# Tuning a nanobody against an EFTu-like domain, swap by swap

The target was a translation elongation factor EFTu-like domain-containing protein from the Patescibacteria group.

Target sequence: MVEKKETTPGEEIGKVIHYFGKAMVAVVRLTGNLAVGDTVKIMRDEEEREEKVESMQVDHQPVESGKAGDEVAIKVSSPTKEGAVVYKIA

Starting nanobody sequence: QVQLVESGGGLVRPGGSLRLSCAASGSTDDIAIMGWYRQAPGKQRELVARITIVGRTRYADSVKGRFTISRDNAKNAVYLQMNSLKPEDTAVYYCNAAKAGDRGIQYWGQGTQVTVSS

Folding the sequences together gives this model.
């Protein structure tokens, strides 16, 4: 569906595929590049929030960046729903 | 604290099959990766297979096409289907688990013996 691309906050770079509730870690399947230090917006339904990527893991190992096809784990500040779309904004 | 208990090891002839099971108990929230390692006498422990919470798998080259790892997230259990077994697969097989988070804490089972001999 092509609607309101001007309202997206930036480049879509992934989708949340799992959330670890006690650790507050979201697993994101990447479709674009993401690096430590980037800021993302995570959007689902009418909910949205910004998260700064302060650390990333791939296969349980710390990394500084991830690319399309990677499943990256990032810390988040509040519960994050599976299916949320992740946009890179800075 | 996570406890891992393996089962399913045994003696089998070359070409045979075994299925290993491992169940996690205790503080099992947020287990991100489960897997199997093995150690033959006089050798270092080596990765056999591992699987993430979302089903992504990785296999040692020596077992690709013969072994299949699977995971039941509701039971916090991991399984290893071992087909076309060879004498070189003889080892103690250890279940392994790691939780999500900043620290790389890993948990290990006590191991189950697999012996492949004619």
């Amino acid at each position: 569906m092509v609607e309101k691309k001007e309202t997206t906050p930036g480049e879509e770079i992934g989708k949340v595929i799992h959330y670890f509730g006690k650790a507050m870690v979201a697993v994101v399947r990447l479709t674009g590049n993401l690096a430590v230090g980037d800021t993302v917006k995570i959007m689902r339904d009418e909910e949205e929030r910004e998260e700064k990527v302060e650390s990333m893991q791939v296969d349980h190992q710390p990394v500084e960046s991830g690319k399309a096809g990677d499943e990256v784990a990032i810390k988040v500040s509040s519960p994050t729903k599976e299916g949320a779309v992740v946009y890179k904004i800075a | 604290q996570v406890q891992l208990v393996e089962s399913g090891g045994g003696l089998v002839r070359p070409g045979g099959s075994l299925r290993l099971s491992c169940a996690a108990s205790g503080s099992t929230d947020d287990i991100a990766i489960m897997g199997w390692y093995r150690q033959a006498p006089g050798k270092q422990r080596e990765l056999v297979a591992r699987i993430t919470i979302v089903g992504r798998t990785r296999y040692a080259d020596s077992v690709k096409g013969r072994f299949t790892i699977s995971r039941d997230n509701a039971k916090n259990a991991v399984y290893l289907q071992m087909n076309s077994l060879k004498p070189e697969d003889t080892a103690v097989y250890y279940c392994n688990a790691a939780k999500a988070g900043d620290r790389g804490i890993q948990y290990w089972g006590q191991g189950t013996q697999v012996t492949v001999s004619s």

Residues are numbered sequentially along each chain, not by an antibody scheme. All structures and binding effects here were computed, and only experiments could confirm them.

The nanobody began with its three binding loops against a patch of target strands and loops. In CDR1, Asp29 formed a salt bridge with target Lys22, Asp30 and Ala32 lay against target Phe20, and Ile33 met target Asp59 and His60. In CDR2, Ile53 and Val54 covered target Ile17, His18 and Phe20, while Arg56 paired with target Glu71. CDR3 presented the small residues Ala98, Ala100 and Gly101.

Each round applied swaps to the best design so far, called the template, and was judged against it.

## Round 1: A98R/A100T/G101Y

In the binder's CDR3, Ala98 touched target His60, Ala100 touched target Phe20, and the Gly101 backbone hydrogen-bonded to target Gln57.

The result was a predicted gain, and this design became the template. Arg98 stayed on His60, and Thr100 added target Val25. Tyr101 lay across target Val25, Gln57, Ala73, Ile74 and Lys75, hydrogen-bonding to Ser55 and the backbones of Ser55 and Ala73. Filling the space beside glycine probably helped, though the swaps shared the credit.

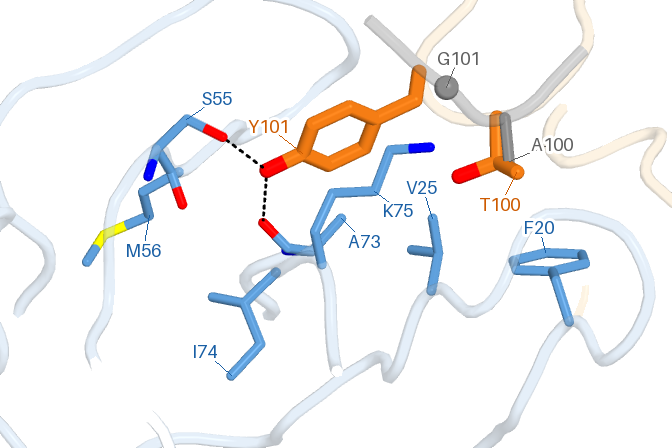
G101Y and A100T near target Phe20, Val25, Ser55 and Ala73, with old side chains gray, new ones orange and target residues blue. These views use one predicted model apiece and draw its polar contacts as dashes; some don't hold up in repeat predictions, and the text doesn't count them.

## Round 2: I33S/R103I

Binder Ile33 in CDR1 rested on target His60, and Arg103 in CDR3 on target Pro62.

A large predicted gain carried both swaps forward. Ser33 hydrogen-bonded to His60, while Ile103 kept Pro62 and reached target Gln57. Binder Arg56 also no longer sat near the like-charged target Arg29. A small polar partner for histidine and a nonpolar one for proline plausibly suited this edge.

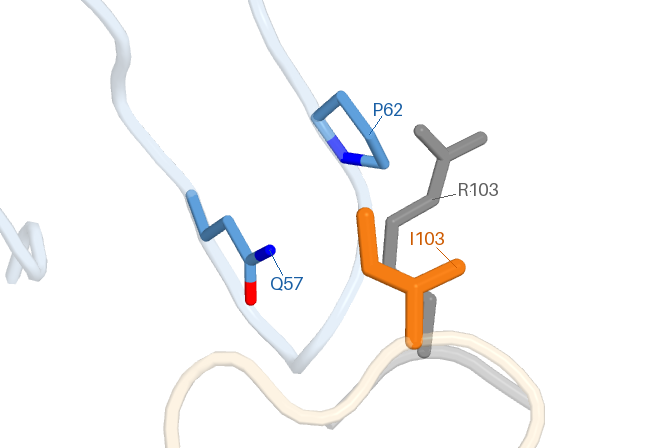
R103I beside target Gln57 and Pro62.

## Round 3: R50Q/Y101F/I103P

Binder Arg50 in CDR2 had no stable target contact, Tyr101 lay across the strands around target Ala73, and Ile103 met target Gln57 and Pro62.

This combination brought a predicted loss. Phe101 covered much the same surface but lost the hydrogen bonds, Pro103 left Pro62, and Gln50 only grazed target His60. The missing hydroxyl and looser packing at 103 were both plausible costs.

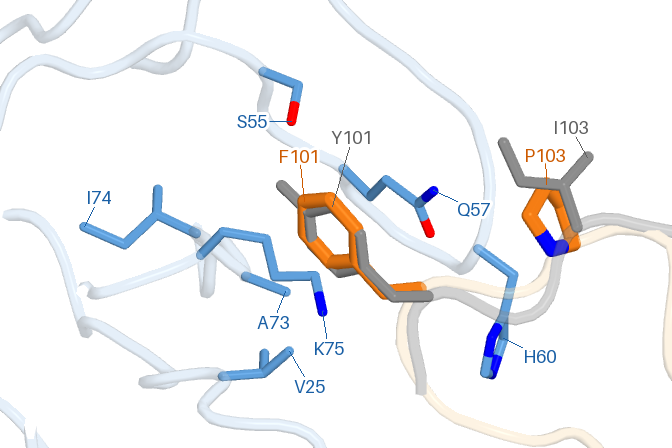
Y101F and I103P with target Val25, Ser55, Gln57, His60 and Ala73.

## Round 4: R50K/R98N/Y101A

These swaps replaced the binder's uninvolved Arg50, its Arg98 on target His60, and its broadly engaged Tyr101.

The predicted loss was large. No reliable binding arrangement emerged, so new contacts could not be read. Shrinking two CDR3 side chains probably removed too much of the interface.

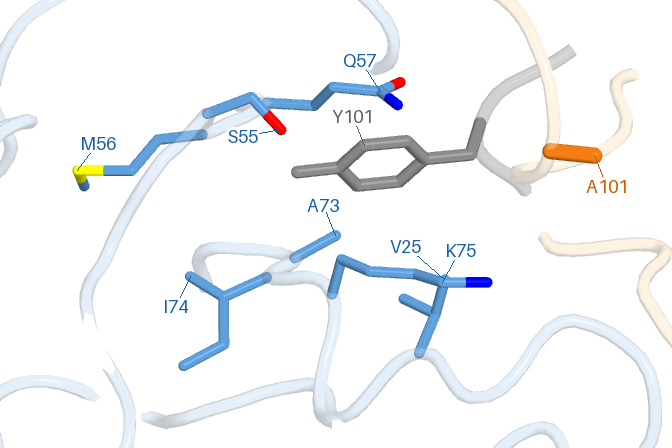
Y101A with target Val25, Ser55, Gln57, Ala73 and Lys75.

## Round 5: D30N/R50F

Binder Asp30 in CDR1 only brushed target Phe20, Lys22 and Ala23 in this template, and Arg50 had no lasting partner.

The pair scored as a predicted loss. Asn30 settled on Phe20, and Phe50 found no partner. Binder Arg56 lost its hydrogen bond to the target Gly69 backbone but gained a salt bridge with target Asp59. Removing a negative charge near Lys22 may have contributed.

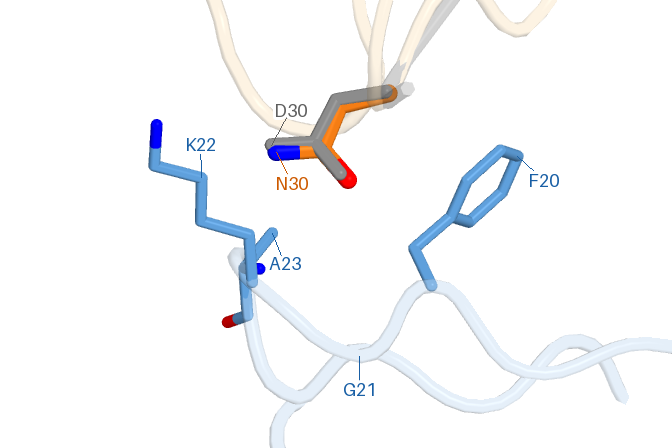
D30N beside target Phe20, Gly21, Lys22 and Ala23.

## Round 6: I31V/R58K

In the binder, CDR1's Ile31 grazed target Phe20, and CDR2's Arg58 formed a salt bridge with target Asp59.

Predicted binding was essentially unchanged, so the template stayed. Val31 remained peripheral. Lys58 dropped the salt bridge, but binder Arg50 picked up Asp59, perhaps compensating.

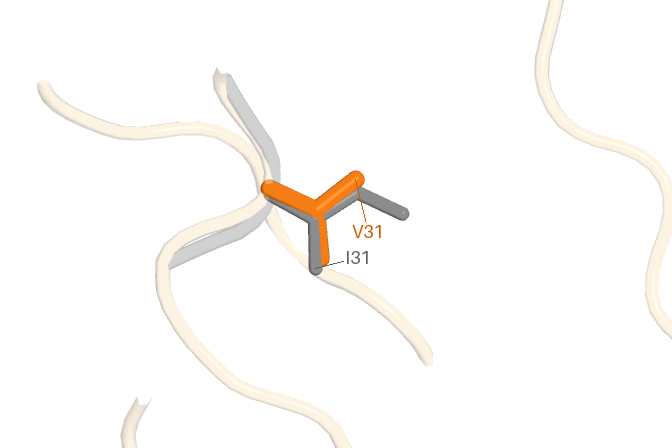
I31V, with no target residue close enough to be drawn.

## Round 7: R58K/R98I/Y101I

Binder Arg58 paired with target Asp59, Arg98 leaned on target His60, and Tyr101 spanned the strand surface.

A predicted loss followed. Lys58 again lost its partner, while Ile98 kept His60. Ile101 held target Val25 and Gln57 but no longer reached Ala73, Ile74 or Lys75. Since R58K had been tolerated in round 6, the CDR3 swaps were the likelier cause.

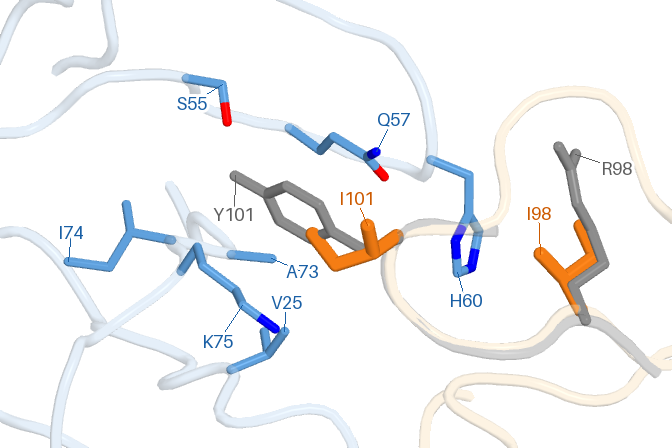
Y101I and R98I with target Val25, Gln57, His60, Ala73 and Lys75.

## Round 8: D30H/S33L/R50K

Binder Asp30 skimmed the target's Lys22 loop, Ser33 hydrogen-bonded to target His60, and Arg50 had no consistent contact.

Together they produced a large predicted loss. His30 lay against target Lys22 and bonded to the Ala23 backbone, while Lys50 stayed unengaged. Leu33 touched His60 without a hydrogen bond, and binder Arg56 lost target Gly69. Restoring a bulky nonpolar residue at 33 may have undone part of round 2.

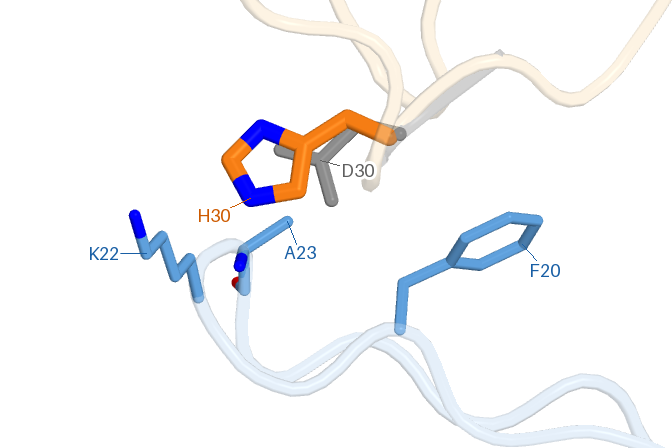
D30H near target Phe20, Lys22 and Ala23.

## Round 9: S33Y/R98Y/Y101E

Binder Ser33 and Arg98 both met target His60, while Tyr101 covered target Val25 and Ala73.

The outcome was a large predicted loss, and the complex could not be modelled with confidence. Two new rings may have crowded His60, and glutamate would put a charge on a partly nonpolar surface.

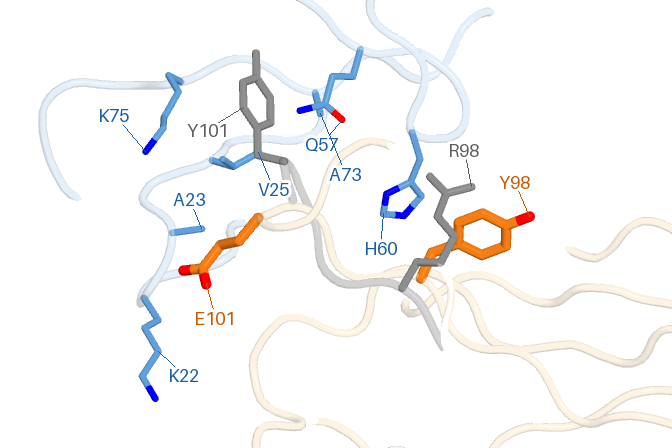
Y101E and R98Y with target Val25, Gln57, His60, Ala73 and Lys75.

## Round 10: V54W/R56Y

In the binder's CDR2, Val54 touched target Ile17 and His18, and Arg56 engaged target Gly69 and Glu71.

The prediction hardly moved, and the template was kept. Trp54 extended to target Phe20 and Val27 and hydrogen-bonded to Glu71. Tyr56 stayed against Glu71 but lost Gly69, and binder Asp29 lost its salt bridge with target Lys22. The added and forfeited contacts apparently balanced.

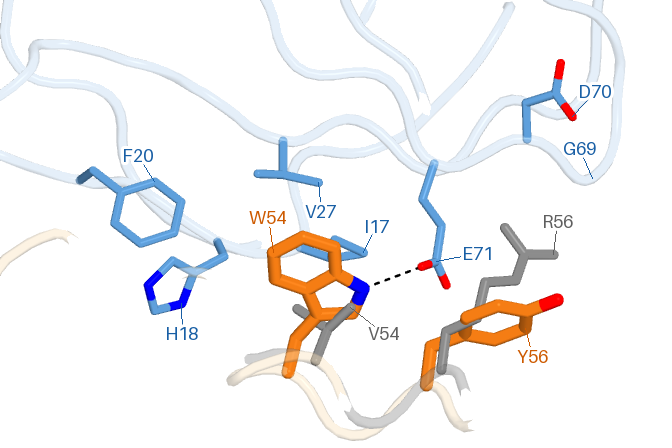
V54W and R56Y with target Ile17, His18, Phe20, Val27 and Glu71.

## Round 11: I31V/I105T/Q106G

Binder Ile31 lightly touched target Phe20, while Ile105 and Gln106 in CDR3 had no persistent target contacts.

This set gave a predicted gain and became the new template. Val31 remained marginal, Thr105 and Gly106 stayed unengaged, and binder Ile103 slipped off target Pro62. The contacts did not explain the gain; an effect on loop shape was one possibility.

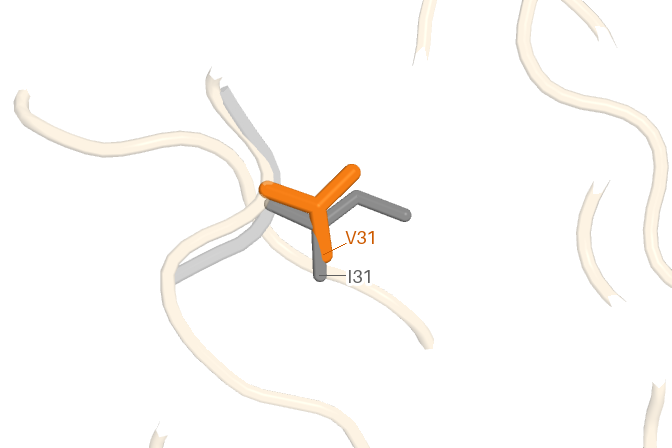
I31V, shown without target residues because none lies near enough.

## Round 12: D30I/T100W

Binder Asp30 now lay against target Phe20, Lys22 and Ala23, bonding to the Ala23 backbone. Thr100 sat on target Phe20 and Val25.

The swaps led to a predicted loss. Trp100 spread to target Val27, Gln57, Asp59, His60 and Ala73, but Ile30 kept only a glancing contact with Phe20, and binder Tyr101 lost target Ile74. The wider coverage seemingly could not make up for these disturbances.

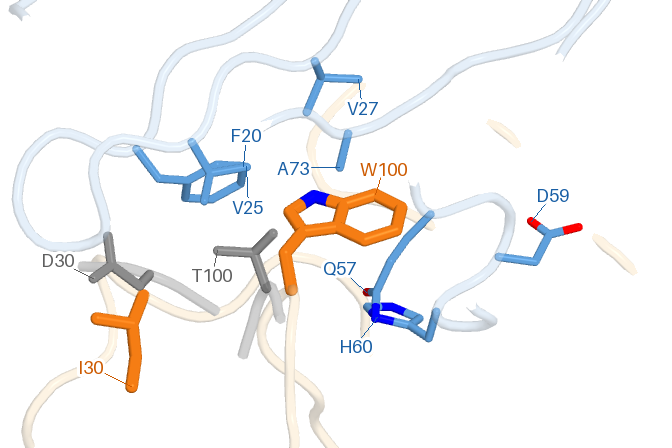
T100W and D30I with target Phe20, Val25, Val27, Gln57 and His60.

## Round 13: D29S/D30N/R98H

Binder Asp29 brushed target Phe20 and Lys22, Asp30 held the same loop more closely, and Arg98 touched target His60.

Here the calculation returned a predicted loss. Ser29 and Asn30 only skimmed the loop, without the Ala23 hydrogen bond, while His98 kept His60. Neutralizing both aspartates beside a lysine plausibly weakened electrostatic attraction.

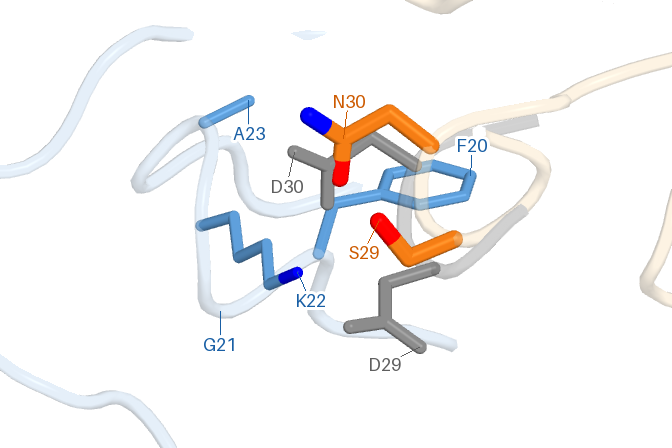
D30N and D29S beside target Phe20, Lys22 and Ala23.

## Round 14: R98I/Y101I

This pair from round 7 returned without R58K, replacing binder Arg98 on target His60 and Tyr101 on the strands.

On this template the predicted loss was large. Ile98 still met His60, but Ile101 retained only target Val25 and a backbone hydrogen bond with target Gln57. A short, branched side chain seemed unable to replace tyrosine's reach and hydroxyl, although R98I may also have mattered.

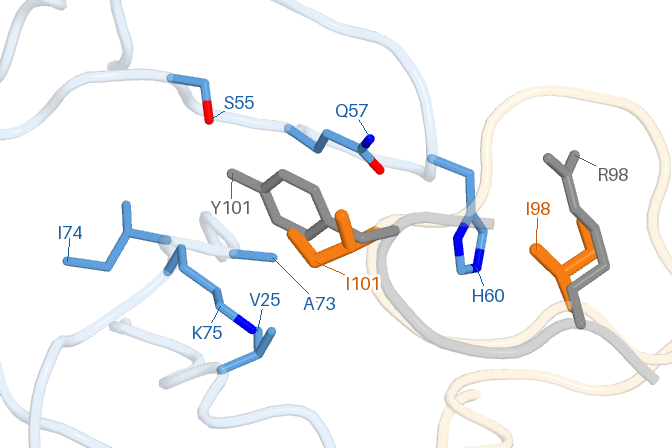
Y101I and R98I near target Val25, Ser55, His60, Ala73 and Ile74.

## Round 15: T100N/Y101R

Binder Thr100 covered target Phe20 and Val25, with Tyr101 alongside bonding to target Ser55 and Ala73.

A large predicted loss resulted, with no trustworthy placement of the nanobody. Asparagine probably suited the nonpolar patch poorly, and arginine could have been repelled by target Lys75.

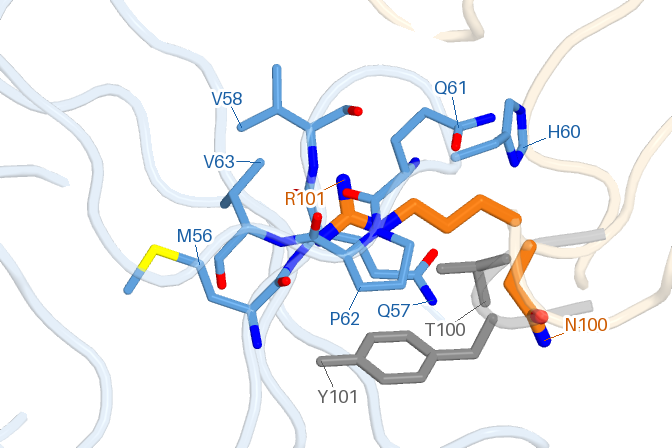
Y101R and T100N, laid onto the template's pose, with target Met56, Gln57, Val58 and His60.

## Round 16: R98A/T100A

These swaps restored the binder's original alanines while keeping Tyr101. Arg98 had touched target His60, and Thr100 target Phe20 and Val25.

The reversal caused a large predicted loss. The alanines touched the same target residues, so contacts alone did not explain it, though smaller side chains may have fitted less snugly. At least one of the two larger residues evidently mattered alongside Tyr101.

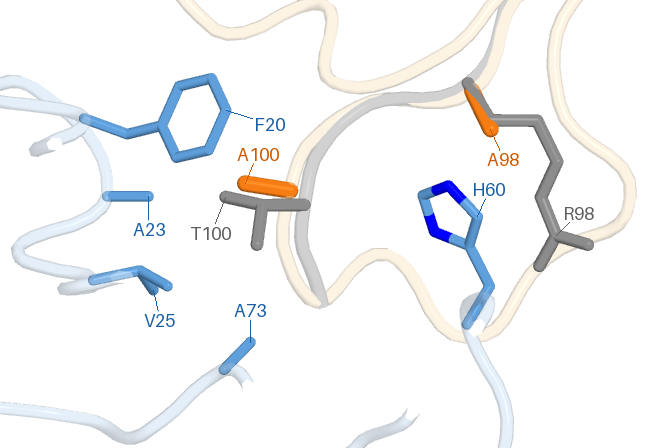
T100A and R98A with target Phe20, Ala23, Val25, His60 and Ala73.

## Round 17: D30P/R56K/Y101F

Binder Asp30 bonded to the target Ala23 backbone, Arg56 to target Gly69 and Glu71, and Tyr101 to target Ser55 and Ala73.

The three combined for a large predicted loss. Pro30 only grazed target Phe20, and Lys56 lost both the salt bridge and the hydrogen bond. Phe101 kept the packing but bonded only to target Gln57, through its backbone. Giving up polar anchors in all three loops was the likely cost.

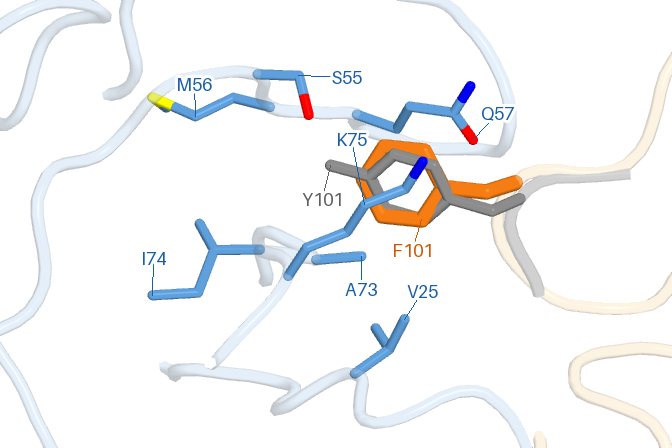
Y101F with target Val25, Ser55, Gln57, Ala73 and Lys75.

## Round 18: D30N/S33D/T100S

Binder Asp30 held the target's Lys22 loop, Ser33 bonded to target His60, and Thr100 touched target Phe20 and Val25.

This too was a large predicted loss. Asp33 preserved the His60 bond, but Asn30 lost Lys22 and the Ala23 bond, and Ser100 lost Val25. Binder CDR2 also lost contacts with target His18 and Gly69. Several small losses probably added up.

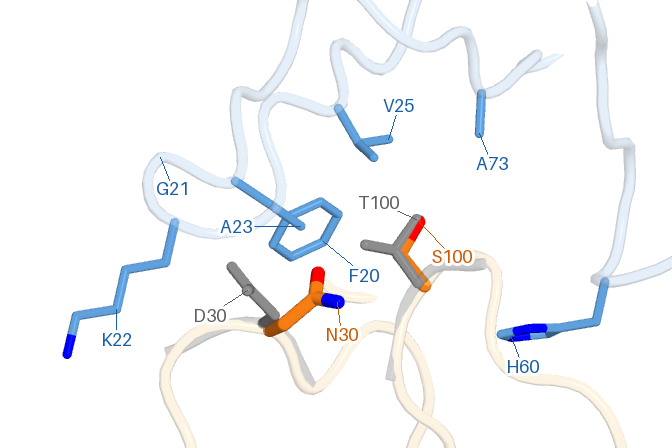
D30N and T100S with target Phe20, Lys22, Ala23 and Val25.

## The final design

The round 11 template was the best overall, with a confidently modelled interface and a large predicted gain over the start. It carried I31V/I33S/A98R/A100T/G101Y/R103I/I105T/Q106G.

Final nanobody sequence: QVQLVESGGGLVRPGGSLRLSCAASGSTDDVASMGWYRQAPGKQRELVARITIVGRTRYADSVKGRFTISRDNAKNAVYLQMNSLKPEDTAVYYCNARKTYDIGTGYWGQGTQVTVSS

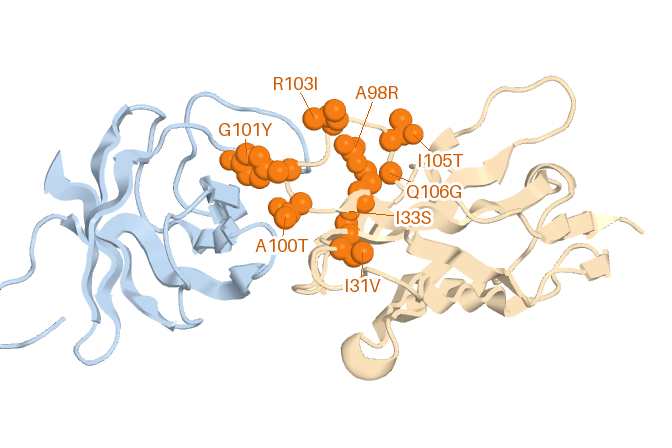
The final complex, with the target pale blue, the binder pale orange and side chains that differ from the start as orange spheres.

## What this target wants

The predictions favored tyrosine at binder position 101, laying a ring across the target's Val25 and Ala73 strands while hydrogen-bonding around Ser55 and Ala73. Beside it, they favored threonine at 100 on target Phe20 and Val25, and arginine at 98 with a small hydrogen-bonding serine at 33 around target His60. Isoleucine at 103 arrived with that serine in the largest gain.

At the edges, they favored aspartate at 30 against the target's Lys22 loop and nonpolar residues at 53 and 54 over target Ile17, His18 and Phe20. Arg56 served target Gly69 and Glu71, though an aromatic pair at 54 and 56 did about as well.

The predictions argued against replacing Tyr101 or Asp30, shrinking 98 and 100 together, or putting bulk or charge at 33. Because swaps always came in groups, these preferences remained inferences. More contact alone was no guarantee of a predicted gain, as the tryptophan variants showed.